# Reshaping a nanobody against a Vibrio winged helix-turn-helix protein

The starting design is a nanobody that sits against a winged helix-turn-helix domain-containing protein from Vibrio, mainly through its CDR1 and CDR3 loops. All structures and binding outcomes here are computed, not measured.

Target: MSKVTQAKQVIEHVAKYGSINSIEAIRHYGITRLSAVVYSLKNTQHALKEGTRDGKFTVYVPDFDARLGALKAAQEVELRDAKTGADAARISAHYTALFMKVHQQMK

Starting nanobody: QVQLVESGGGLVQPGGSLRLSCAASRSISLYYNMGWYRQAPGKERESVASHYYDGSTNYADSVKGRFTISRDNAKNTVYLQMNSLKPEDTAVYYCTTEHKVLFEESWGQGTQVTVSS

Folding the sequences together gives this model.
């Protein structure tokens, strides 16, 4: 199973259930090193952080501050690289939609 | 969305070479990891080579030393140089991209590579 496929499974699981732990990752997806998958999502719009522990198990939850920070940084870089005003407008509209999606997830 | 168009596939004899090209519809110089996957009939799709936006690369063990991935940011194009081709390299080859921050991916339609005598 590819690394991208495992990350997608974790992303979808957290989106649906709000969190993921190592046991869920193994049982549902065969993911034996969840922390490596979490690391691969660092500095992306799907960033996760350690949440409140459930007994002895580390639980990973959305890191909304990190997600918003990653989007803001990427937007700034892409706008700097934009060649035309039309490209800049398209980039801004795309990131506006992404920011709204993250904010909706926070509620 | 990034549109990807592959070219350069075809029929080649064992031991031969091909160079695949993948043209992207927008700049791939920032945040885009590029890659090549392949799928043979009746088999699952597998990663062949990756070229990360930081310049690092990764290859499947089965192609190491024979295949080389490269990127030309000025042309928004990714290449796969395939040398010493074997019948087991026969597959549809797909160009892929992934935005590192957005974690969004795109796939080309694929190009057929057939290695047969």
């Amino acid at each position: 199973m590819s690394k991208v496929t495992q990350a997608k499974q974790v992303i979808e699981h957290v989106a649906k259930y709000g969190s993921i732990n190592s046991i869920e990752a193994i049982r549902h997806y065969g993911i034996t090193r969840l922390s490596a998958v979490v690391y691969s999502l660092k500095n992306t719009q799907h960033a996760l952080k350690e949440g409140t522990r459930d007994g002895k198990f580390t639980v990973y939850v959305p890191d909304f501050d990190a997600r918003l920070g990653a989007l803001k940084a990427a937007q700034e870089v892409e706008l700097r690289d934009a060649k035309t005003g039309a490209d800049a407008a398209r980039i801004s509209a795309h990131y506006t939609a992404l920011f709204m999606k993250v904010h909706q997830q926070m509620k | 969305q990034v549109q990807l168009v592959e070219s350069g596939g075809g029929l080649v004899q064992p031991g031969g070479s091909l160079r695949l090209s993948c043209a992207a519809s927008r700049s791939i110089s920032l945040y885009y990891n590029m890659g090549w996957y392949r799928q043979a009939p009746g088999k699952e799709r597998e990663s062949v080579a990756s070229h990360y936006y930081d310049g690092s690369t990764n290859y499947a063990d089965s192609v190491k030393g024979r295949f080389t991935i490269s990127r030309d940011n000025a042309k928004n194009t990714v290449y796969l140089q395939m040398n010493s081709l074997k019948p087991e390299d026969t597959a549809v080859y797909y160009c892929t991209t992934e935005h590192k921050v957005l974690f969004e991916e795109s796939w080309g339609q694929g190009t057929q590579v057939t290695v047969s005598s």

Numbering runs sequentially along each chain, without an antibody scheme.

In CDR1, Arg26 forms a salt bridge with target Glu78, while Leu30 and Tyr31 rest against the same helical stretch, around Val77. In CDR3, His99 hydrogen-bonds to target Glu78, and Val101 and Leu102 make backbone hydrogen bonds to the target's loop residue Gln45. Nanobody Phe103 nestles against target Ala7, Ile11, Leu41 and His46, and nanobody Glu105 pairs with target Lys8.

Each variant makes swaps in the best design so far, and only predicted improvements carry forward.

## Y31I + L102E

What effect does Y31I + L102E have on binding?

Result: Neutral, by prediction. Ile31 keeps target Ala74 but loses Val77. Glu102 gives up target Tyr95 and approaches the like-charged Glu78, but adds hydrogen bonds to His46 and His94. The salt bridge to target Lys8 also goes. Gains and losses may cancel.

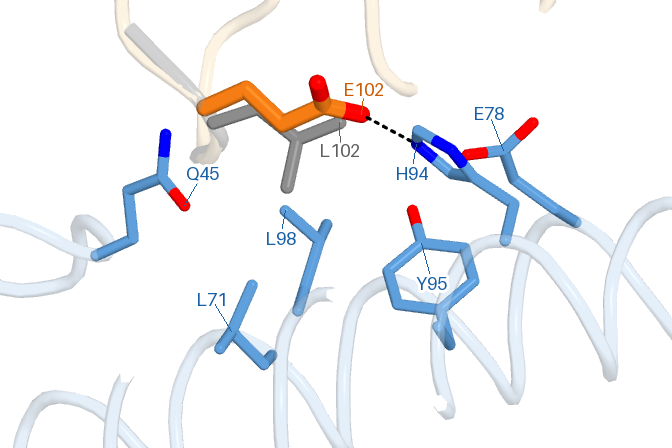
L102E near target Gln45, Glu78 and His94, with the old side chain gray, the new orange and target residues blue. Throughout, dashed lines are the polar contacts of just the one model drawn; some don't hold up in repeat predictions, and the text doesn't count them.

## H99V + E104S

Does H99V + E104S improve or worsen binding?

Result: It is predicted to worsen it, and no reliable pose emerges. Valine cannot replace His99's hydrogen bond to target Glu78. That may matter more than shortening Glu104, which only grazes the target.

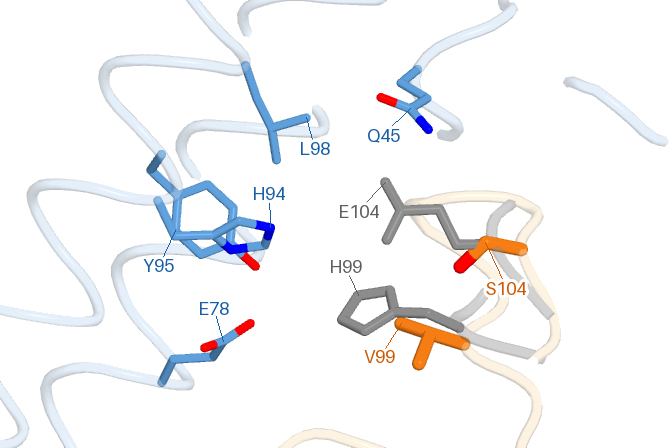
H99V + E104S near target Gln45, Glu78 and His94.

## E98D + K100L + V101W

Is E98D + K100L + V101W worth making?

Result: Probably not; predicted binding falls sharply, leaving the pose uncertain. Glu98 and Lys100 make little contact, but Val101 fits against target Ala70 and Ala74, where tryptophan may be too bulky.

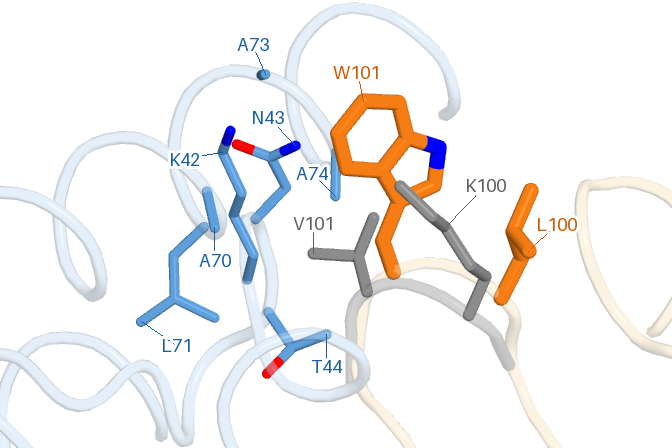
V101W and K100L near target Thr44, Ala70 and Ala74.

## V101L + E104D

Should I expect V101L + E104D to boost binding?

Result: No, expect a decline. Without a dependable pose the cause is unclear, though even leucine may crowd Val101's spot beside the target's Gln45 backbone.

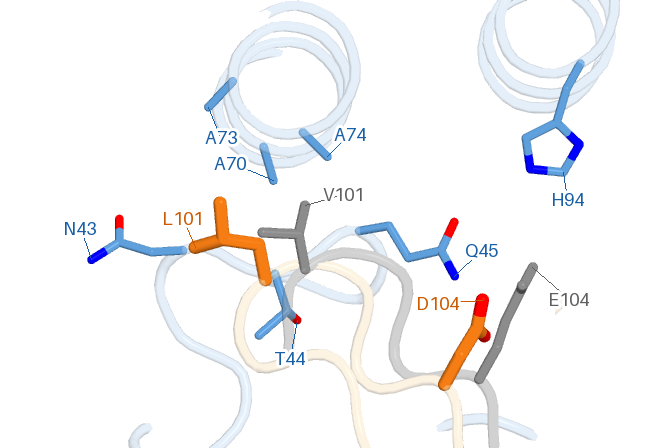
V101L + E104D near target Gln45, Ala70 and Ala74.

## E98Y + L102Y + F103Y

How does E98Y + L102Y + F103Y affect binding?

Result: The predicted effect is strongly negative, with no convincing pose. Leu102 and Phe103 make largely hydrophobic contacts, which tyrosine's size and hydroxyl could disturb.

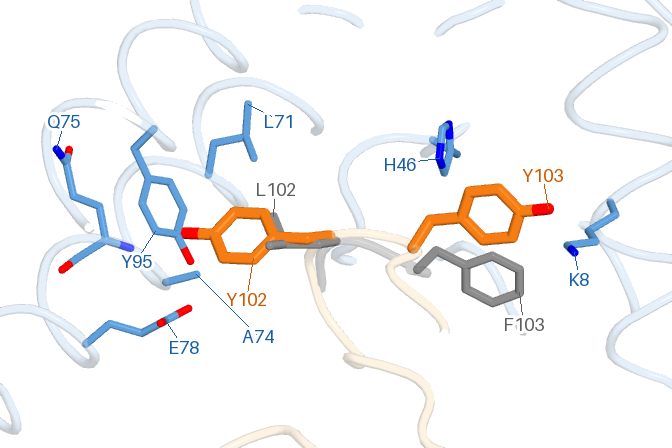
L102Y and F103Y, laid onto the earlier design's pose, near target Lys8, His46 and Tyr95.

## V101N + F103M

Does V101N + F103M help or hurt?

Result: It hurts badly in the prediction, and the placement becomes uncertain. Asparagine brings a polar amide to a spot facing two target alanines, while flexible methionine replaces the ring against target Ile11. Either could be responsible.

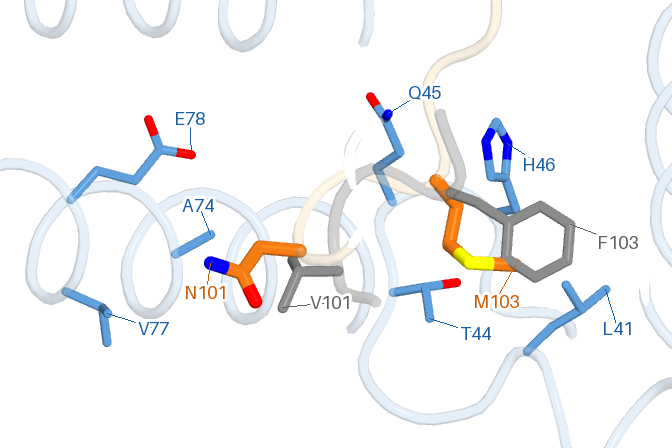
V101N + F103M near target Leu41, His46 and Ala74.

## Y31V + H99L

Is Y31V + H99L a worthwhile change?

Result: Probably not; weaker binding is predicted, without a settled pose. Position 31 has already tolerated a similar side chain, so suspicion falls on losing His99's hydrogen bond to target Glu78.

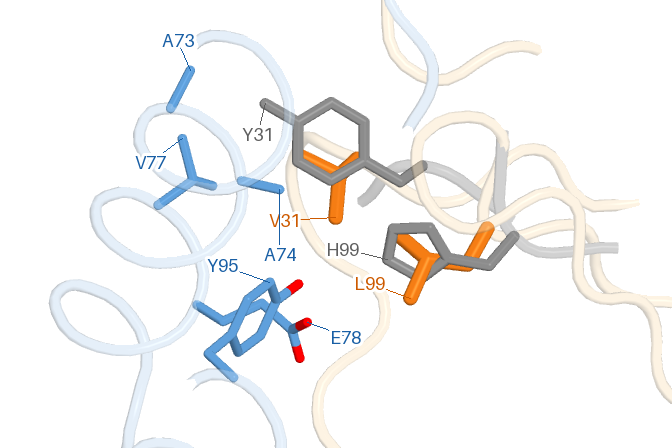
Y31V + H99L near target Ala74, Val77 and Glu78.

## Y31F + E104D

Will Y31F + E104D strengthen binding?

Result: No, little change is expected. Phe31 retains tyrosine's contacts with target Ala74 and Val77, and Asp104 loses only glancing ones. Tolerance of E104D here points to V101L as the likelier problem in their earlier pairing.

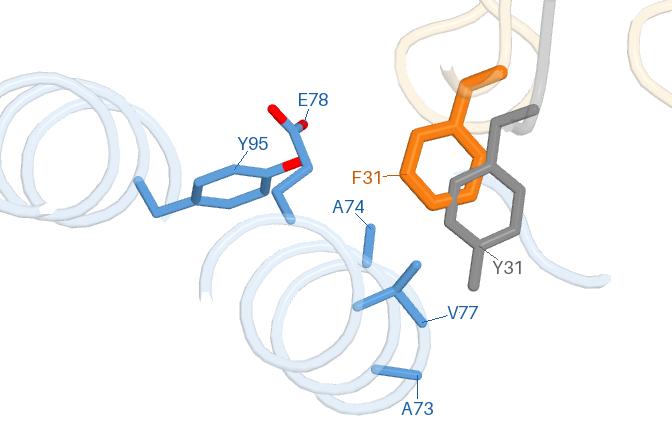
Y31F near target Ala74 and Val77.

## F103Y + E105R

What does F103Y + E105R do to binding?

Result: The predicted effect is negative, and the pose is unresolved. Arginine would put a positive charge where Glu105 pairs with target Lys8, while tyrosine adds a hydroxyl to a mostly nonpolar patch.

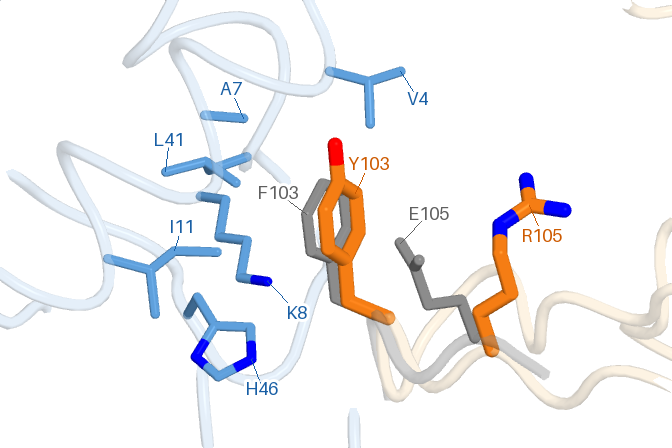
F103Y + E105R near target Lys8, Ile11 and Leu41.

## E98D + V101I

Is binding better or worse with E98D + V101I?

Result: Worse, as modelled, with no trustworthy pose. Isoleucine adds just one carbon to Val101, hinting at a tight fit against target Ala70 and Ala74, though shortening Glu98 could also contribute.

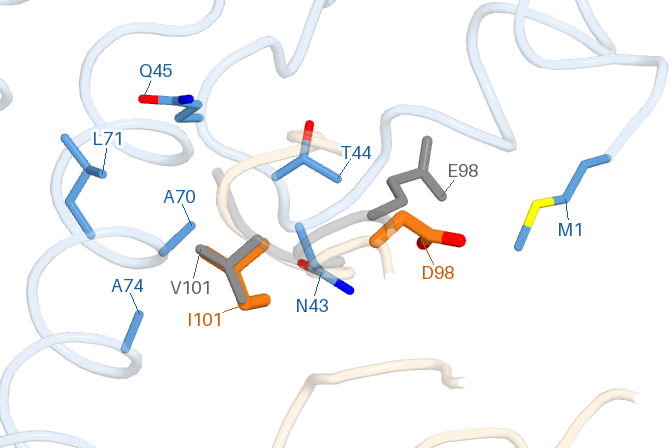
E98D + V101I near target Gln45, Ala70 and Ala74.

## L102V + F103N

Would L102V + F103N pay off?

Result: Probably not; binding is predicted to drop, and the arrangement is uncertain. Valine may fall short of target Tyr95 and Leu98, and asparagine is a poor partner for target Ile11.

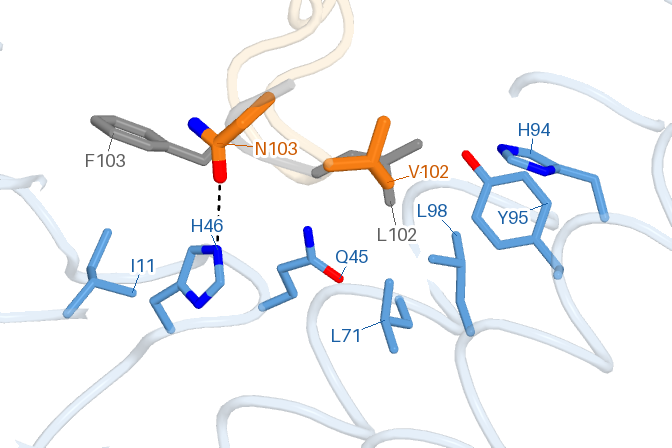
L102V + F103N near target Ile11, Tyr95 and Leu98.

## R26H + Y53D

Should I expect a gain from R26H + Y53D?

Result: Yes, a gain is predicted, and this becomes the best design so far. His26 gives up the salt bridge and only brushes target Glu78, Arg90 and Ile91. Nanobody Tyr32 now rests on that glutamate and hydrogen-bonds to it, perhaps compensating. Position 53 makes no lasting contact before or after.

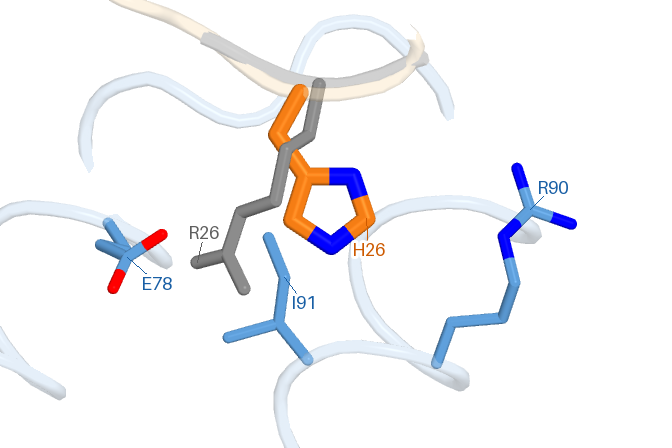
R26H near target Glu78, Arg90 and Ile91, with the old nanobody laid onto the new pose.

## S29T + F103I

What is the effect of S29T + F103I?

Result: Positive, by prediction, so both swaps carry forward. Thr29 loses serine's hydrogen bond to target Asp81. Ile103 keeps target Ile11, Thr44 and His46 but leaves Ala7 and Leu41. These losses don't explain the gain, though a compact hydrophobic side chain may fit more easily.

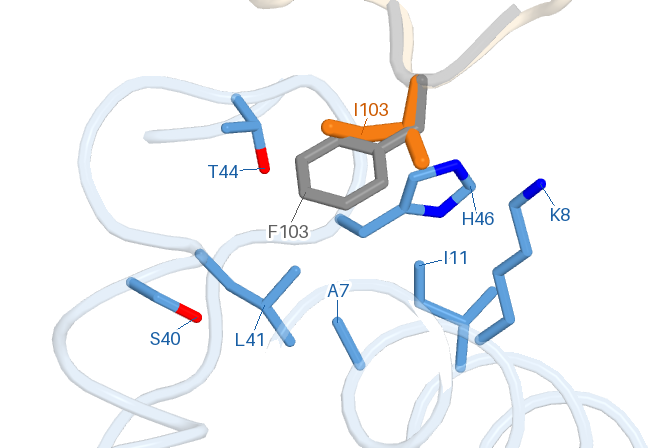
F103I near target Ile11, Thr44 and His46.

## L30W + E98Y

Does L30W + E98Y raise or lower binding?

Result: It lowers predicted binding. Trp30 reaches target Asp81 as well as Val77, and Tyr98 settles on target Val4. However, His26 leaves target Ile91 and Tyr32 leaves target Glu78, suggesting that the added bulk displaces CDR1.

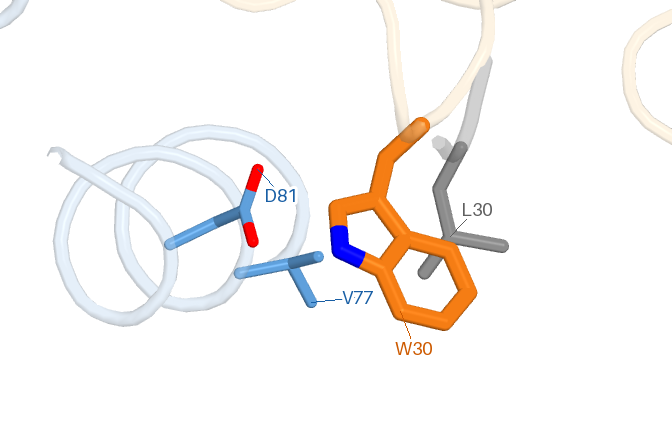
L30W near target Val77 and Asp81.

## E98F + E104T

Is E98F + E104T worth having?

Result: Probably not; a steep fall in binding is predicted, with no clear pose. Glu104 hydrogen-bonds to target His94 in the best design so far, and threonine may not reach. A ring at position 98 might also crowd the interface.

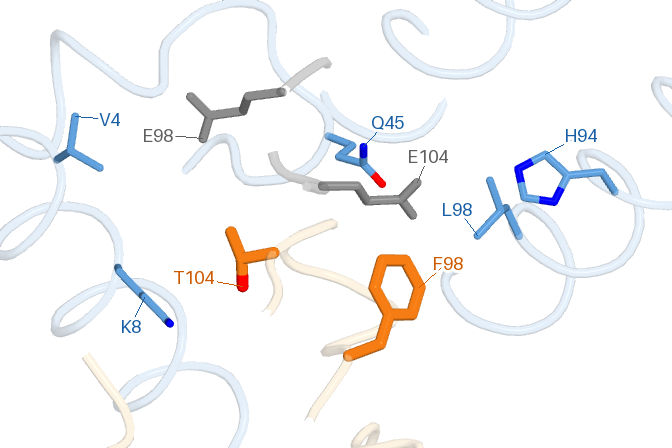
E98F + E104T near target Val4, Lys8 and His94.

## H26R + L102D + E105A

Can H26R + L102D + E105A boost binding?

Result: No, expect a large decline, with the pose in doubt. The swaps alter His26's contact with target Ile91, put a short acid against target Tyr95 and Leu98, and remove the salt bridge to target Lys8. Their shares cannot be separated.

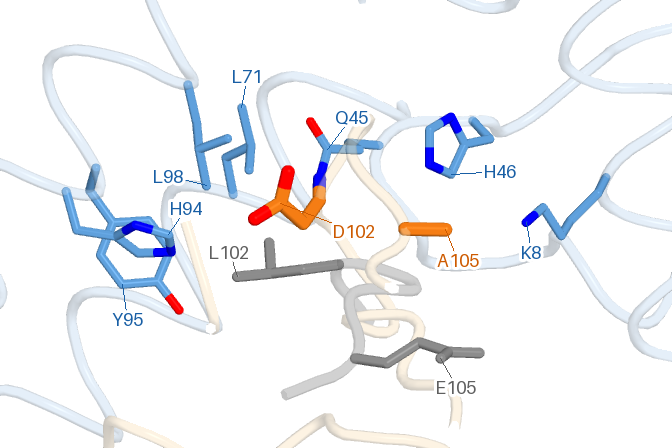
L102D and E105A near target Lys8, Tyr95 and Leu98.

## Y31A + Y52S + E98L

How does binding respond to Y31A + Y52S + E98L?

Result: Positively, in the prediction, and all three swaps are kept. Leu98 gives target Val4 a nonpolar partner. Ala31 drops tyrosine's contacts, and position 52 remains without steady ones. Tyr32 leaves target Glu78 and Leu102 leaves target Tyr95, but His26 gains target Glu78 and a hydrogen bond to His94, while nanobody Gln3 meets target Arg90. The smaller residue at 31 may let CDR1 reseat.

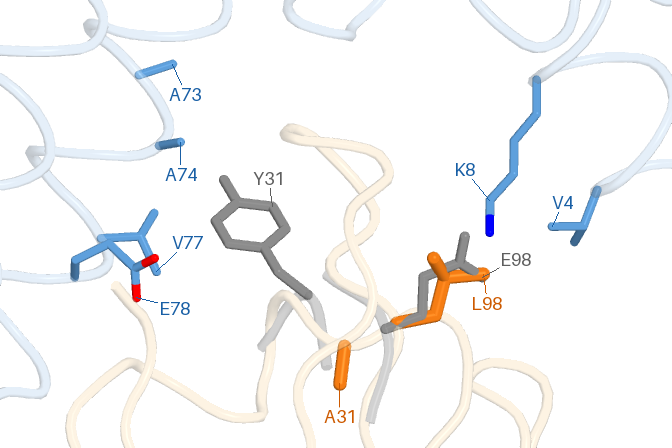
Y31A and E98L near target Val4, Ala74 and Val77.

## H26R + M34T

Does H26R + M34T strengthen or weaken binding?

Result: It greatly weakens predicted binding. Arg26 forms a salt bridge with target Glu78 and keeps the bond to His94, but loses Arg90 and Ile91. Ser27 lets go of target Glu78, and Gln3 of target Arg90. Position 34 has no steady target contact, though threonine there could disturb the loop's support.

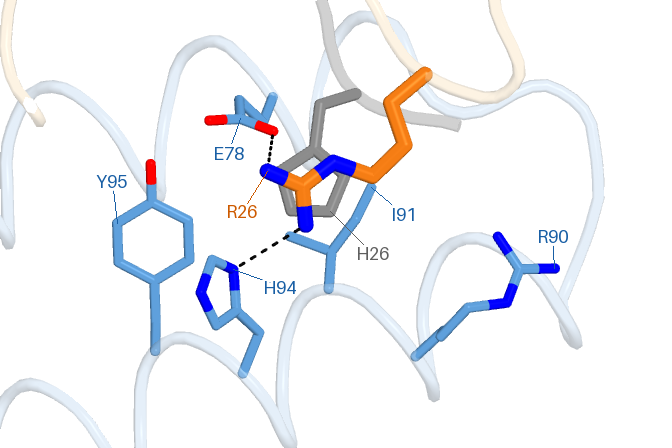
H26R near target Glu78, Arg90, Ile91 and His94.

## The final design

The best design overall carries R26H + S29T + Y31A + Y52S + Y53D + E98L + F103I. It is predicted to bind far better than the start, with a confidently modelled interface.

Final nanobody: QVQLVESGGGLVQPGGSLRLSCAASHSITLAYNMGWYRQAPGKERESVASHSDDGSTNYADSVKGRFTISRDNAKNTVYLQMNSLKPEDTAVYYCTTLHKVLIEESWGQGTQVTVSS

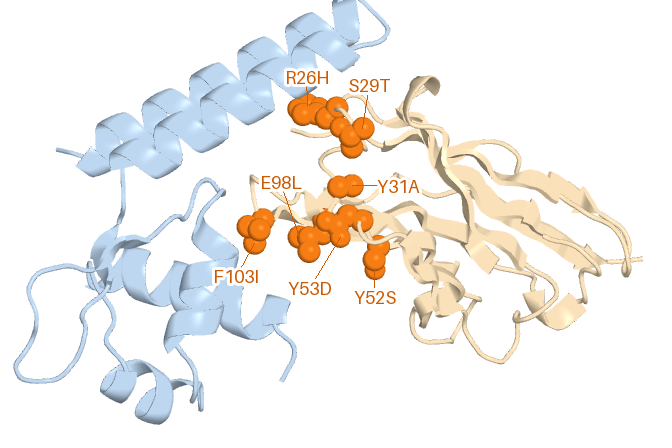
The final complex, with the target pale blue, the nanobody pale orange and side chains that differ from the start as orange spheres.

## What this target wants from a binder

The predictions favor compact side chains in CDR3. Val101 and Leu102 hold the target's Gln45–His46 loop through backbone hydrogen bonds, and every variant replacing Val101 fares worse. Leucine at 102 covers target Leu98, although glutamate is tolerated in one pairing. Nonpolar Ile103 suits target Ile11, as nanobody Leu98 suits target Val4.

Along the target's helices, they favor hydrogen bonds alongside modest packing. Nanobody His99 and Ser27 bond to target Glu78, Ser27 and Thr29 to target Asp81, and His26 to target His94. Leu30 covers target Ala74 and Val77, and position 31 can be small. Framework Lys75 and Asn76 extend the interface to target Lys83.

The predictions disfavor aromatic rings at 98, tyrosine or asparagine at 103, nonpolar replacements for His99, and arginine at 26 despite its salt bridge. Because every variant combines swaps, these preferences remain inferences.